# Reading the interface of a minibinder against a winged helix-turn-helix regulator

The starting design is a 94-residue helical minibinder that lays its first two helices, and the loop between them, against a bacterial winged helix-turn-helix transcriptional regulator.

Target sequence: MKNLQTNSPDTNSLDYPVQIFKALGDENRLRILSLLRHGELCVCDIMDVLKLPQSTASRHLAYLRNAGWVNSRRGGKWMYYRLRIEPQNEAIRSCVVSYLSSLPPLQEDHLALETHLAQKNKEACK

Starting design: GELEDLKPDVDMLEMNIDDLEKDLENVKKGKVKLEDLDDPEERIEIIEELIEKVRRQIRESGLKSEEFEKLKKRAKELFKKFEKLKEEYEKLNQ

Computed backbone of the complex, before any changes:
Amino acid sequence: MKNLQTNSPDTNSLDYPVQIFKALGDENRLRILSLLRHGELCVCDIMDVLKLPQSTASRHLAYLRNAGWVNSRRGGKWMYYRLRIEPQNEAIRSCVVSYLSSLPPLQEDHLALETHLAQKNKEACK
Amino acid sequence: GELEDLKPDVDMLEMNIDDLEKDLENVKKGKVKLEDLDDPEERIEIIEELIEKVRRQIRESGLKSEEFEKLKKRAKELFKKFEKLKEEYEKLNQ
């Protein structure tokens, strides 16, 4: 019965771990993954913080979803993304996220995100 | 569940197809050069992979709900739209 895990890869194949690792071979995808470690973000937040055009951000996010790194949902006209949490990728996800959080350029991205979100909160308070 | 995976994949497919359509229209209008698009070949490959995933989900689904049938219809329209965009890209890229 296949339905014990909705998105589980075939554990008798190396295709899934290969795609998981291939997704890490791009600077923009590492930056996106690092931003997502603290929760769900709109594609617009990712674009603004990383200074990426929409088509570039969308391409990398699609790559990450196809590889099994992120989940997506639509909220109105915007797409939202979060790290995919599955038992089979927990070890890889935890290790990668922990490593990325220690890297100065990605810490700078995190600070930029904090500033970005603080500005959105000020706009909402008006 | 099977429906929980299908809807997000169809939504993602739609967004990427719509982004490609917008970029190709801007190329046709002369607002951007085809060479200035960010890796359109990879974008097409990603869309093809997502289409294959959605087709498999639809084929393997045991669902018969009205929501599933709406998603299936929506997905098939996106497949048609993508095929037209792929042909347009190939003409522009020759």

All structures and binding outcomes here are computed, and none is measured.

Binder helix 1 runs from the target's strand residues Arg74, Met79 and Tyr81 to its helical residues Gln54 and Ser58. The binder's loop and helix 2 cover target Thr56, Arg59, Ala62 and Tyr63. Several acidic binder side chains pair with arginines across this surface. Each trial makes its replacements on the best design so far, called the reference, and is judged against it. Replacements are always in the binder.

## Trial 1: Met12Arg/Ile46Glu/Arg74Lys

Met12, in helix 1, rests against target Ala62, Arg65 and Tyr81, and Ile46, in helix 2, against target Arg59, Ala62 and Tyr63. The binder's Arg74, in helix 3, happens to lie near the target's own Arg74.

The predicted effect on binding is strongly unfavorable. The variant has no reliable placement, so there are no new contacts to inspect. Putting a positive charge beside target Arg65 and removing a hydrophobic contact from helix 2 are both plausible causes.

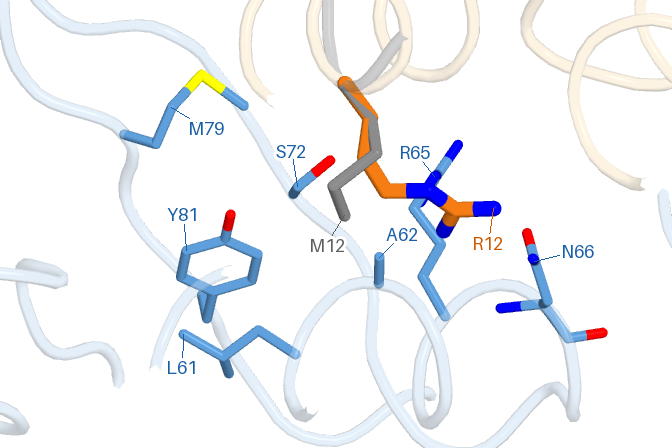
Met12Arg overlaid on the earlier pose, with the old side chain gray, the new one orange, and target residues including Ala62, Arg65 and Tyr81 blue. In every panel, a dashed line is a polar contact in that particular model; only those that persist from model to model count as bonds in the text.

## Trial 2: Met12Glu

Met12 now changes alone, placing a carboxylate where methionine meets target Ala62, Arg65 and Tyr81.

Compared with the reference, Met12Glu is predicted to enhance affinity greatly. Glu12 lies against target Arg65, Met79 and Tyr81 and hydrogen-bonds to Ser72 and Tyr81. Its methylene groups probably preserve some of methionine's packing, while its tip satisfies the nearby hydroxyls in a positively charged neighborhood. Met12Glu is carried forward.

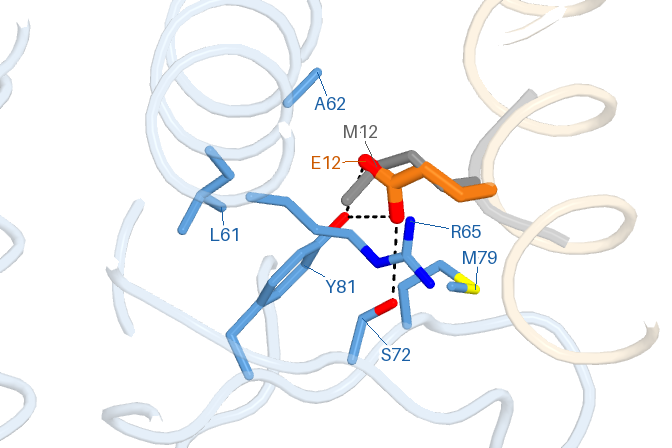
Met12Glu among target Arg65, Ser72, Met79 and Tyr81.

## Trial 3: Asp5Gln/Asp19His/Lys22Tyr

All three positions are in helix 1. Asp19 hydrogen-bonds to target Gln54 and Ser58, while Asp5 and Lys22 only graze target Asn7 and Gln54, respectively.

The modelled interaction loses a great deal of strength against the reference, and no convincing complex emerges. Asp19 has the most contact to lose, making histidine there the natural suspect, although this trial does not isolate it.

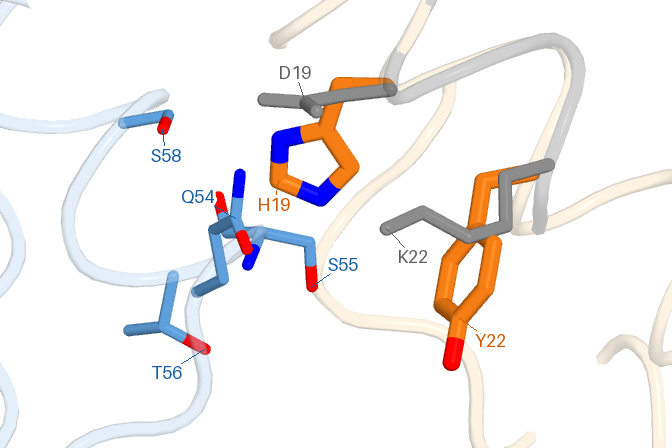
Asp19His and Lys22Tyr overlaid on the earlier pose beside target Gln54, Ser55 and Ser58.

## Trial 4: Pro8Gly/Asp9Glu/Ile46Val

In helix 1, Pro8 brushes target Arg65 and Ser72, and Asp9 forms a salt bridge with that arginine. Ile46 sits against target Ala62 and Tyr63, with a backbone hydrogen bond to Asn66.

In silico, the combination should lower affinity. Glu9 keeps the salt bridge, Val46 keeps the packing without the backbone bond, and Gly8 remains marginal. Elsewhere, the helices pick up contacts while the loop loses packing against target Thr56 and Arg59. The contacts give no clear explanation, though glycine's flexibility may loosen helix 1.

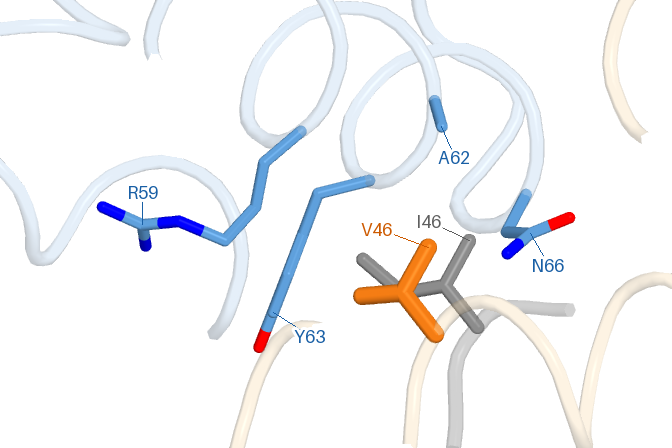
Ile46Val with target Arg59, Ala62, Tyr63 and Asn66.

## Trial 5: Asp19Asn/Lys53Arg

Asp19, the partner of target Gln54 and Ser58, becomes its neutral amide. Lys53, in helix 2, sits near the similarly charged target Arg65.

Swap in this pair and the binder is expected to end up much weaker. Its position on the target becomes uncertain. Asparagine retains aspartate's size but loses the charge and exchanges an acceptor oxygen for a donor group, which could upset the hydrogen bonding. A contribution from Arg53 cannot be excluded here.

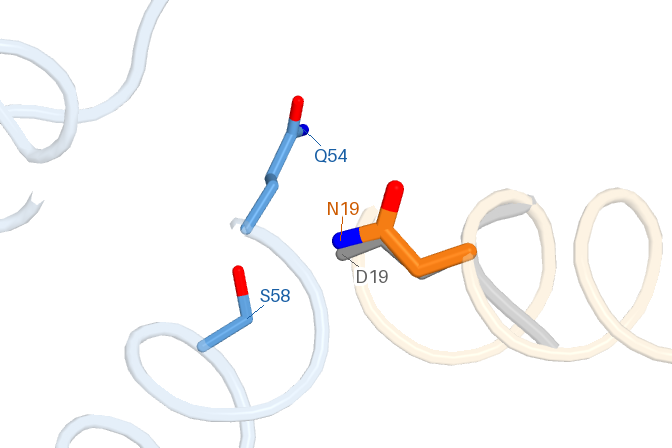
Asp19Asn overlaid on the earlier pose next to target Gln54 and Ser58.

## Trial 6: Asp11Ile

Asp11, in helix 1, lies against target Arg74 and forms a salt bridge with it.

The computed effect of Asp11Ile is strongly unfavorable, leaving no dependable binding geometry. Because this is a single replacement, the loss belongs to position 11. Isoleucine offers the arginine no countercharge, which suggests that the salt bridge helps secure this end of the helix.

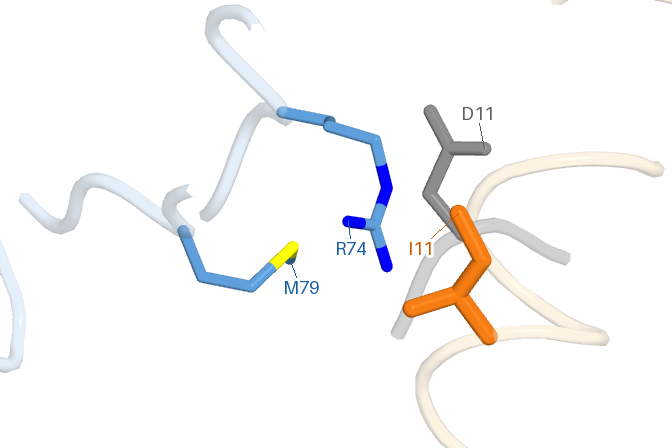
Asp11Ile with target Arg74 and Met79.

## Trial 7: Glu12Ile/Asp39Phe

Glu12 hydrogen-bonds to target Ser72 and Tyr81, and Asp39, in the loop, pairs with target Arg59. Both become hydrophobic.

Relative to the reference, this is predicted to reduce affinity sharply, and the binder cannot be placed with confidence. Neither new side chain can reproduce the polar interactions of the acid it replaces, so either or both may be responsible.

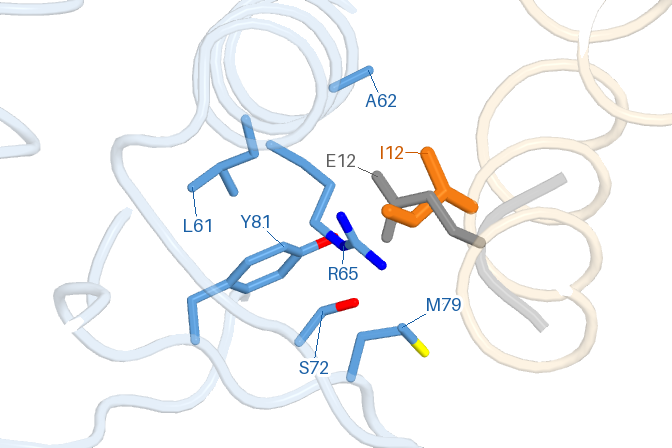
Glu12Ile among target Arg65, Ser72, Met79 and Tyr81.

## Trial 8: Asp11Phe/Asp23Ser/Glu42Trp

Asp11 pairs with target Arg74, and Asp23, further along helix 1, lightly touches target Ser55. Glu42, in helix 2, forms a salt bridge with target Arg59 and leans on Tyr63.

The variant's predicted interaction is far weaker than the reference's, with no well-defined arrangement. Aromatic rings can stack on arginines, but nothing here suggests that they make up for the lost salt bridges. The separate costs are unknown.

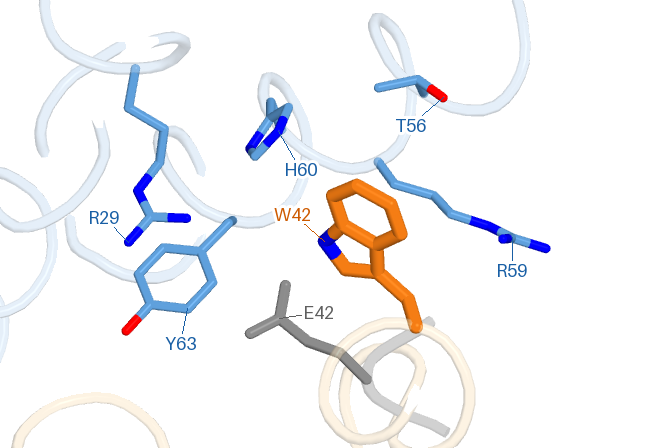
Glu42Trp with target Arg29, Arg59, His60 and Tyr63.

## Trial 9: Asp38Tyr/Arg74Asp

Asp38, in the loop, contacts target Thr56 and forms a salt bridge with Arg59. Binder Arg74, close to target Arg74, has its charge reversed.

By calculation, these replacements should lower affinity substantially. No trustworthy pose results. The reversal ought to relieve repulsion, so losing the loop's small acid seems the likelier cause, although Asp74 could also disturb the binder's own helix 3.

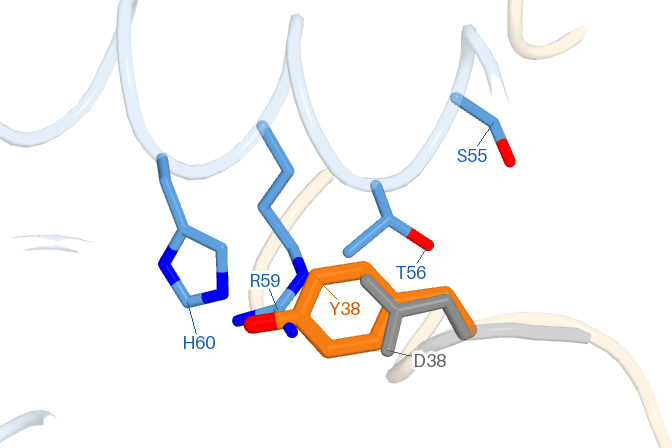
Asp38Tyr overlaid on the earlier pose near target Thr56, Arg59 and His60.

## Trial 10: Met15Glu/Asp19Phe/Lys53Arg

Met15, in helix 1, makes a nonpolar contact with target Met79. Asp19 bonds to target Gln54 and Ser58, and Lys53 neighbors target Arg65.

With these swapped in, the model gives a much weaker binder that lacks a settled position. Phenylalanine cannot supply aspartate's hydrogen bonds, and glutamate probably suits a methionine partner poorly, but the effects cannot be separated.

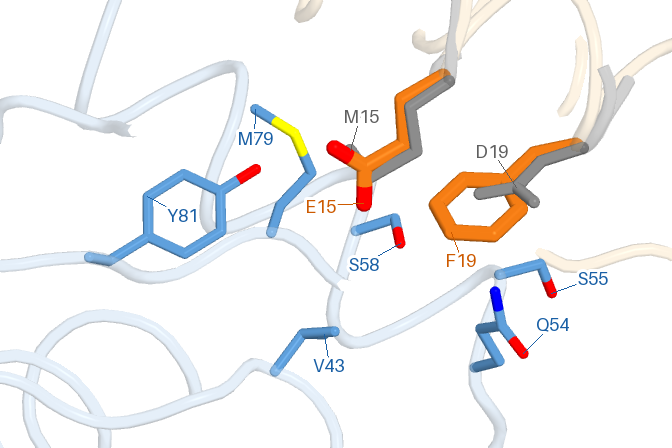
Asp19Phe and Met15Glu overlaid on the earlier pose with target Gln54, Ser58, Met79 and Tyr81.

## Trial 11: Ile46Val/Lys53Arg

Both replacements are in helix 2. Ile46 contacts target Ala62, Tyr63 and Asn66, while Lys53 lies near target Arg65.

The predicted effect on binding is favorable. Val46 retains isoleucine's contacts, and Arg53 hydrogen-bonds to the backbone of target Arg65 and Asn66 despite the nearby like charge. Helix 1 gains packing against target Ser55, Ser58 and Ala62, though binder Glu14 loses its salt bridge to target Arg74. Arginine's longer reach may explain the gain, but neither replacement is tested alone.

Both are carried forward. Each has already appeared in a losing combination, which shows why a group's outcome should not be pinned on every member.

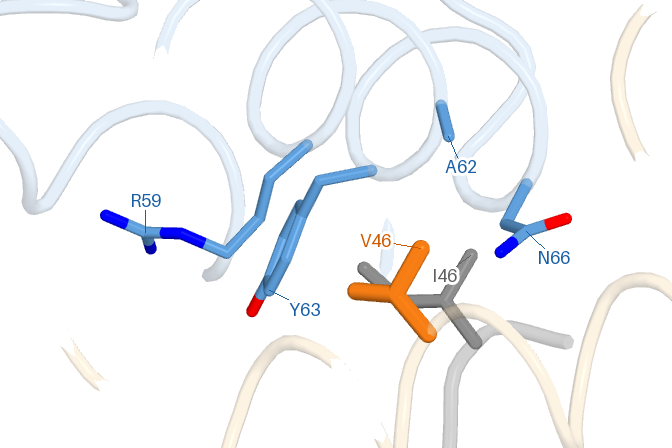
Ile46Val beside target Arg59, Ala62, Tyr63 and Asn66.

## Trial 12: Asp5Glu/Pro8Ile/Lys29Ser

Within helix 1, Pro8 skims target Ser72, Arg73 and Met79. Asp5 and Lys29 have no persistent contact with the target.

Compared with the reference, this set is predicted to enhance affinity. Ile8 settles against target Ser72 and Arg73, while Glu5 and Ser29 still lack steady partners. Binder Arg43 gains hydrogen bonds to target Ser55, and binder Arg53 loses its bond to the backbone of target Asn66. Ile8 plausibly helps by covering the strand and restoring the backbone NH that proline lacks, but its share is not isolated. All three replacements join the reference.

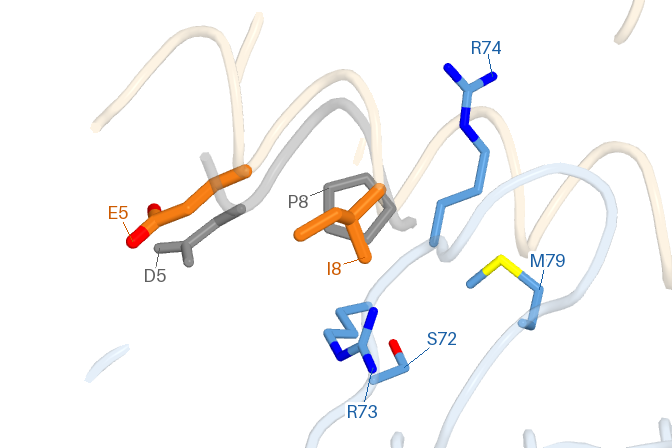
Pro8Ile and Asp5Glu with target Ser72, Arg73, Arg74 and Met79.

## Trial 13: Glu12His/Asp19Gln/Val46Ile

Glu12 hydrogen-bonds to target Ser72 and Tyr81, and Asp19 to target Gln54 and Ser58. Val46, against target Ala62 and Tyr63, returns to isoleucine.

The computed interaction loses much of the reference's strength, and the binder sits differently. His12 moves to target Ala62, Tyr63 and Asn66, Gln19 grazes target Asn7, and Ile46 meets target Leu4. Since earlier references accommodate Ile46, removing the two acids is the likelier cause.

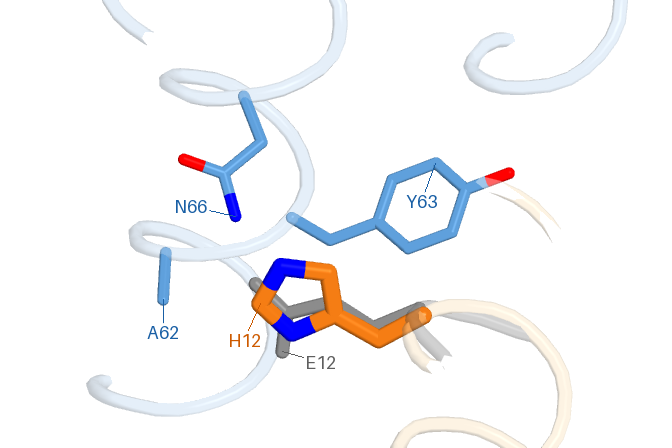
Glu12His with target Ala62, Tyr63 and Asn66, the earlier binder overlaid on the variant's pose.

## Trial 14: Asp19Asn

Here Asp19 changes alone. In the reference it hydrogen-bonds to target Gln54 and Ser58 and rests against Ser55.

In silico, Asp19Asn should lower affinity severely. The binder adopts another pose, in which Asn19 bonds to target Gln19. With side-chain size almost unchanged, the inference is that the original site needs the carboxylate's charge or its paired acceptor oxygens. That also fits the losses in combinations carrying histidine, phenylalanine or glutamine here.

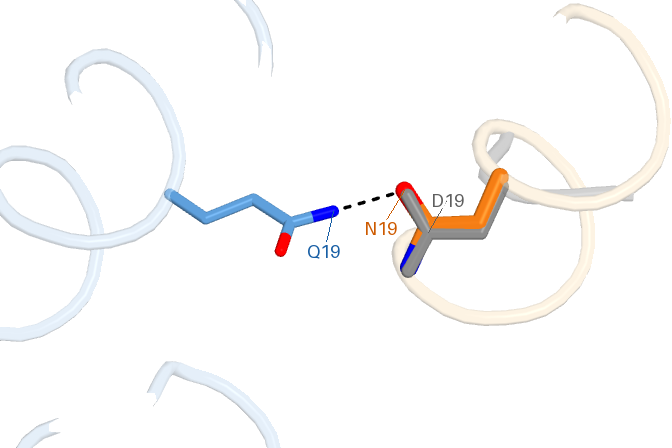
Asp19Asn with target Gln19, the earlier binder overlaid on the variant's pose.

## Trial 15: Asp9Thr

Asp9, which forms a salt bridge with target Arg65, becomes a small, neutral, polar residue.

Swap in Asp9Thr and the design is expected to bind about as well as the reference. Thr9 hydrogen-bonds to the same arginine, while binder Glu49 loses its bond to target Asn66. A hydroxyl apparently suffices, perhaps because binder Glu12 still supplies negative charge nearby. The reference keeps Asp9.

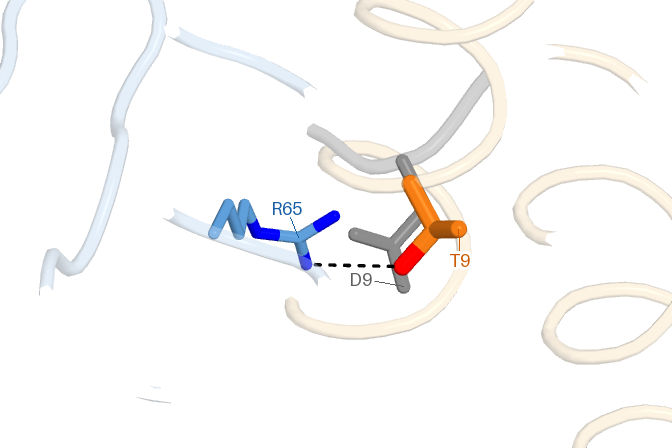
Asp9Thr beside target Arg65.

## Trial 16: Asn16Ile

Asn16, in helix 1, makes only glancing contact with target Ser58, Arg59 and Ala62.

The modelled effect on binding is strongly unfavorable. Ile16 hardly engages the target either, but binder Met15 loses its packing against target Ser58, and binder Arg43 loses both its packing against target Ser55 and its bond to that residue's backbone. A branched nonpolar side chain may unsettle these neighbors, though the contacts only partly explain so large a loss.

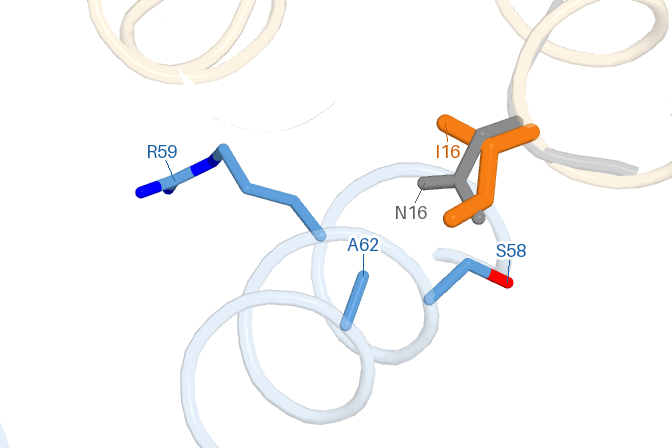
Asn16Ile with target Ser58, Arg59 and Ala62.

## Trial 17: Asp38Gln/Arg56Tyr

Asp38 hydrogen-bonds to target Thr56 and holds target Arg59 through a salt bridge and a backbone hydrogen bond. Arg56, in binder helix 2, has no lasting target contact.

Against the reference, the pair is predicted to reduce affinity greatly, and no reliable complex forms in the model. As in trial 9, the loss of the loop's carboxylate is the likely reason, but both trials include a second replacement.

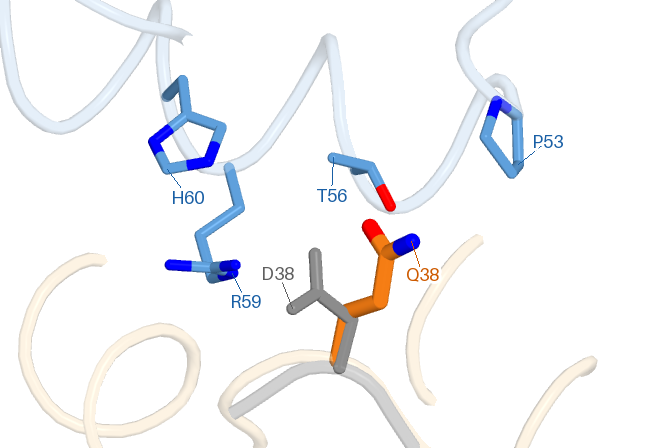
Asp38Gln overlaid on the earlier pose near target Pro53, Thr56, Arg59 and His60.

## Trial 18: Asp19Asn/Asp39Asn

Two aspartates become amides. Asp19 engages target Gln54, Ser55 and Ser58, whereas Asp39 now only brushes target Arg59.

The predicted interaction falls far short of the reference's. The binder shifts to a different pose, and neither asparagine finds a steady partner. Asp19Asn alone produces a large loss, so this says little about position 39.

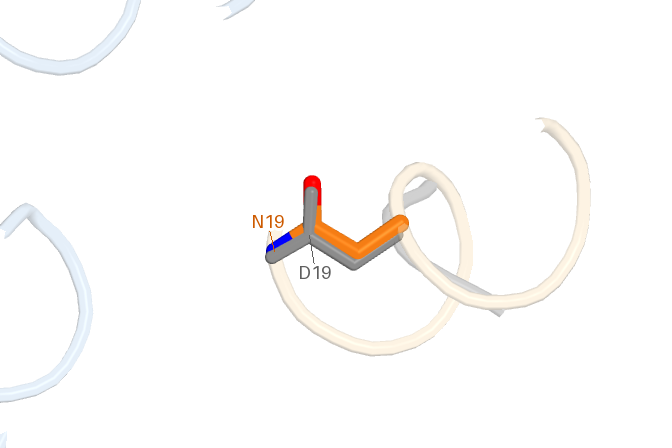
Asp19Asn with the earlier binder overlaid on the variant's pose and no target residues drawn.

## Trial 19: Asp9Thr/Glu49Met

Asp9 pairs with target Arg65, and Glu49, in helix 2, hydrogen-bonds to target Asn66.

In silico, these replacements should leave affinity about unchanged. Thr9 again bonds to target Arg65, and Met49 lies against target Asn66. Some contacts slip elsewhere, including the bond from binder Asp19 to target Gln54. Packing may be an adequate substitute for the hydrogen bond at position 49. Neither replacement is kept.

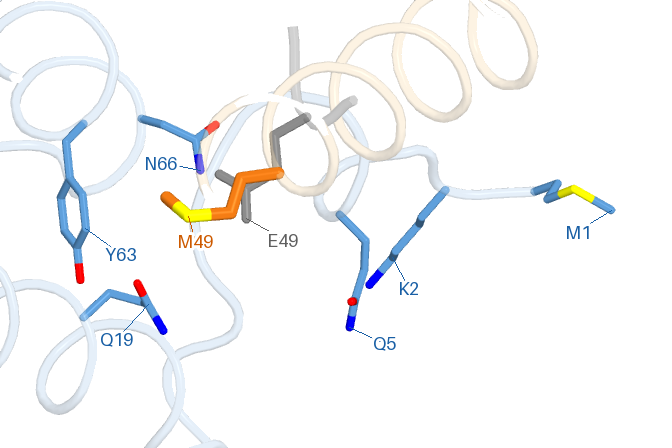
Glu49Met with target residues including Tyr63 and Asn66.

## The best design and what this target wants

The best design comes from trial 12 and carries Asp5Glu/Pro8Ile/Met12Glu/Lys29Ser/Ile46Val/Lys53Arg. It is predicted to bind far better than the start, with a confidently modelled interface.

Final sequence: GELEELKIDVDELEMNIDDLEKDLENVKSGKVKLEDLDDPEERIEVIEELIERVRRQIRESGLKSEEFEKLKKRAKELFKKFEKLKEEYEKLNQ

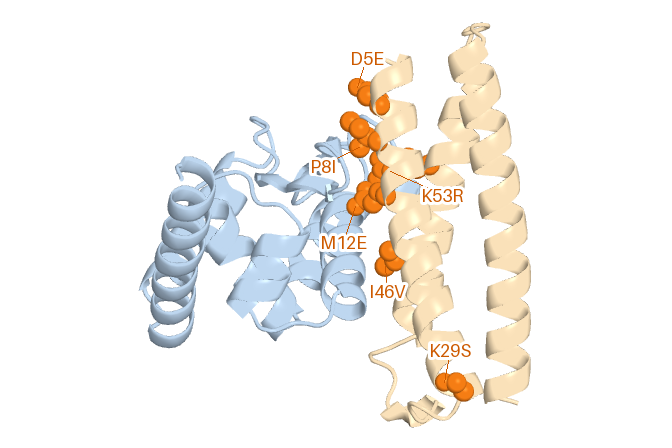
The whole final complex, with the target pale blue, the binder pale orange, and side chains that differ from the start as orange spheres.

The predictions favor precisely placed acids along binder helix 1. Single replacements support Asp11 against target Arg74, Glu12 reaching target Ser72 and Tyr81, and Asp19 at target Gln54 and Ser58. Binder Asp38 and Glu42 appear to play a similar role around target Arg59, although that evidence comes only from combinations.

Around these acids, the favored design has nonpolar side chains: Ile8 on the target's strand, Met15 against target Met79, and Val46 against target Ala62 and Tyr63. It also has Arg53 near target Arg65. None of these is tested individually. Binder positions 9 and 49 look more permissive, accepting threonine and methionine, respectively.

The predictions argue against making the main acids hydrophobic or aromatic, against even the closely matched amide at position 19, and against isoleucine in place of the polar Asn16, however lightly that residue touches the target.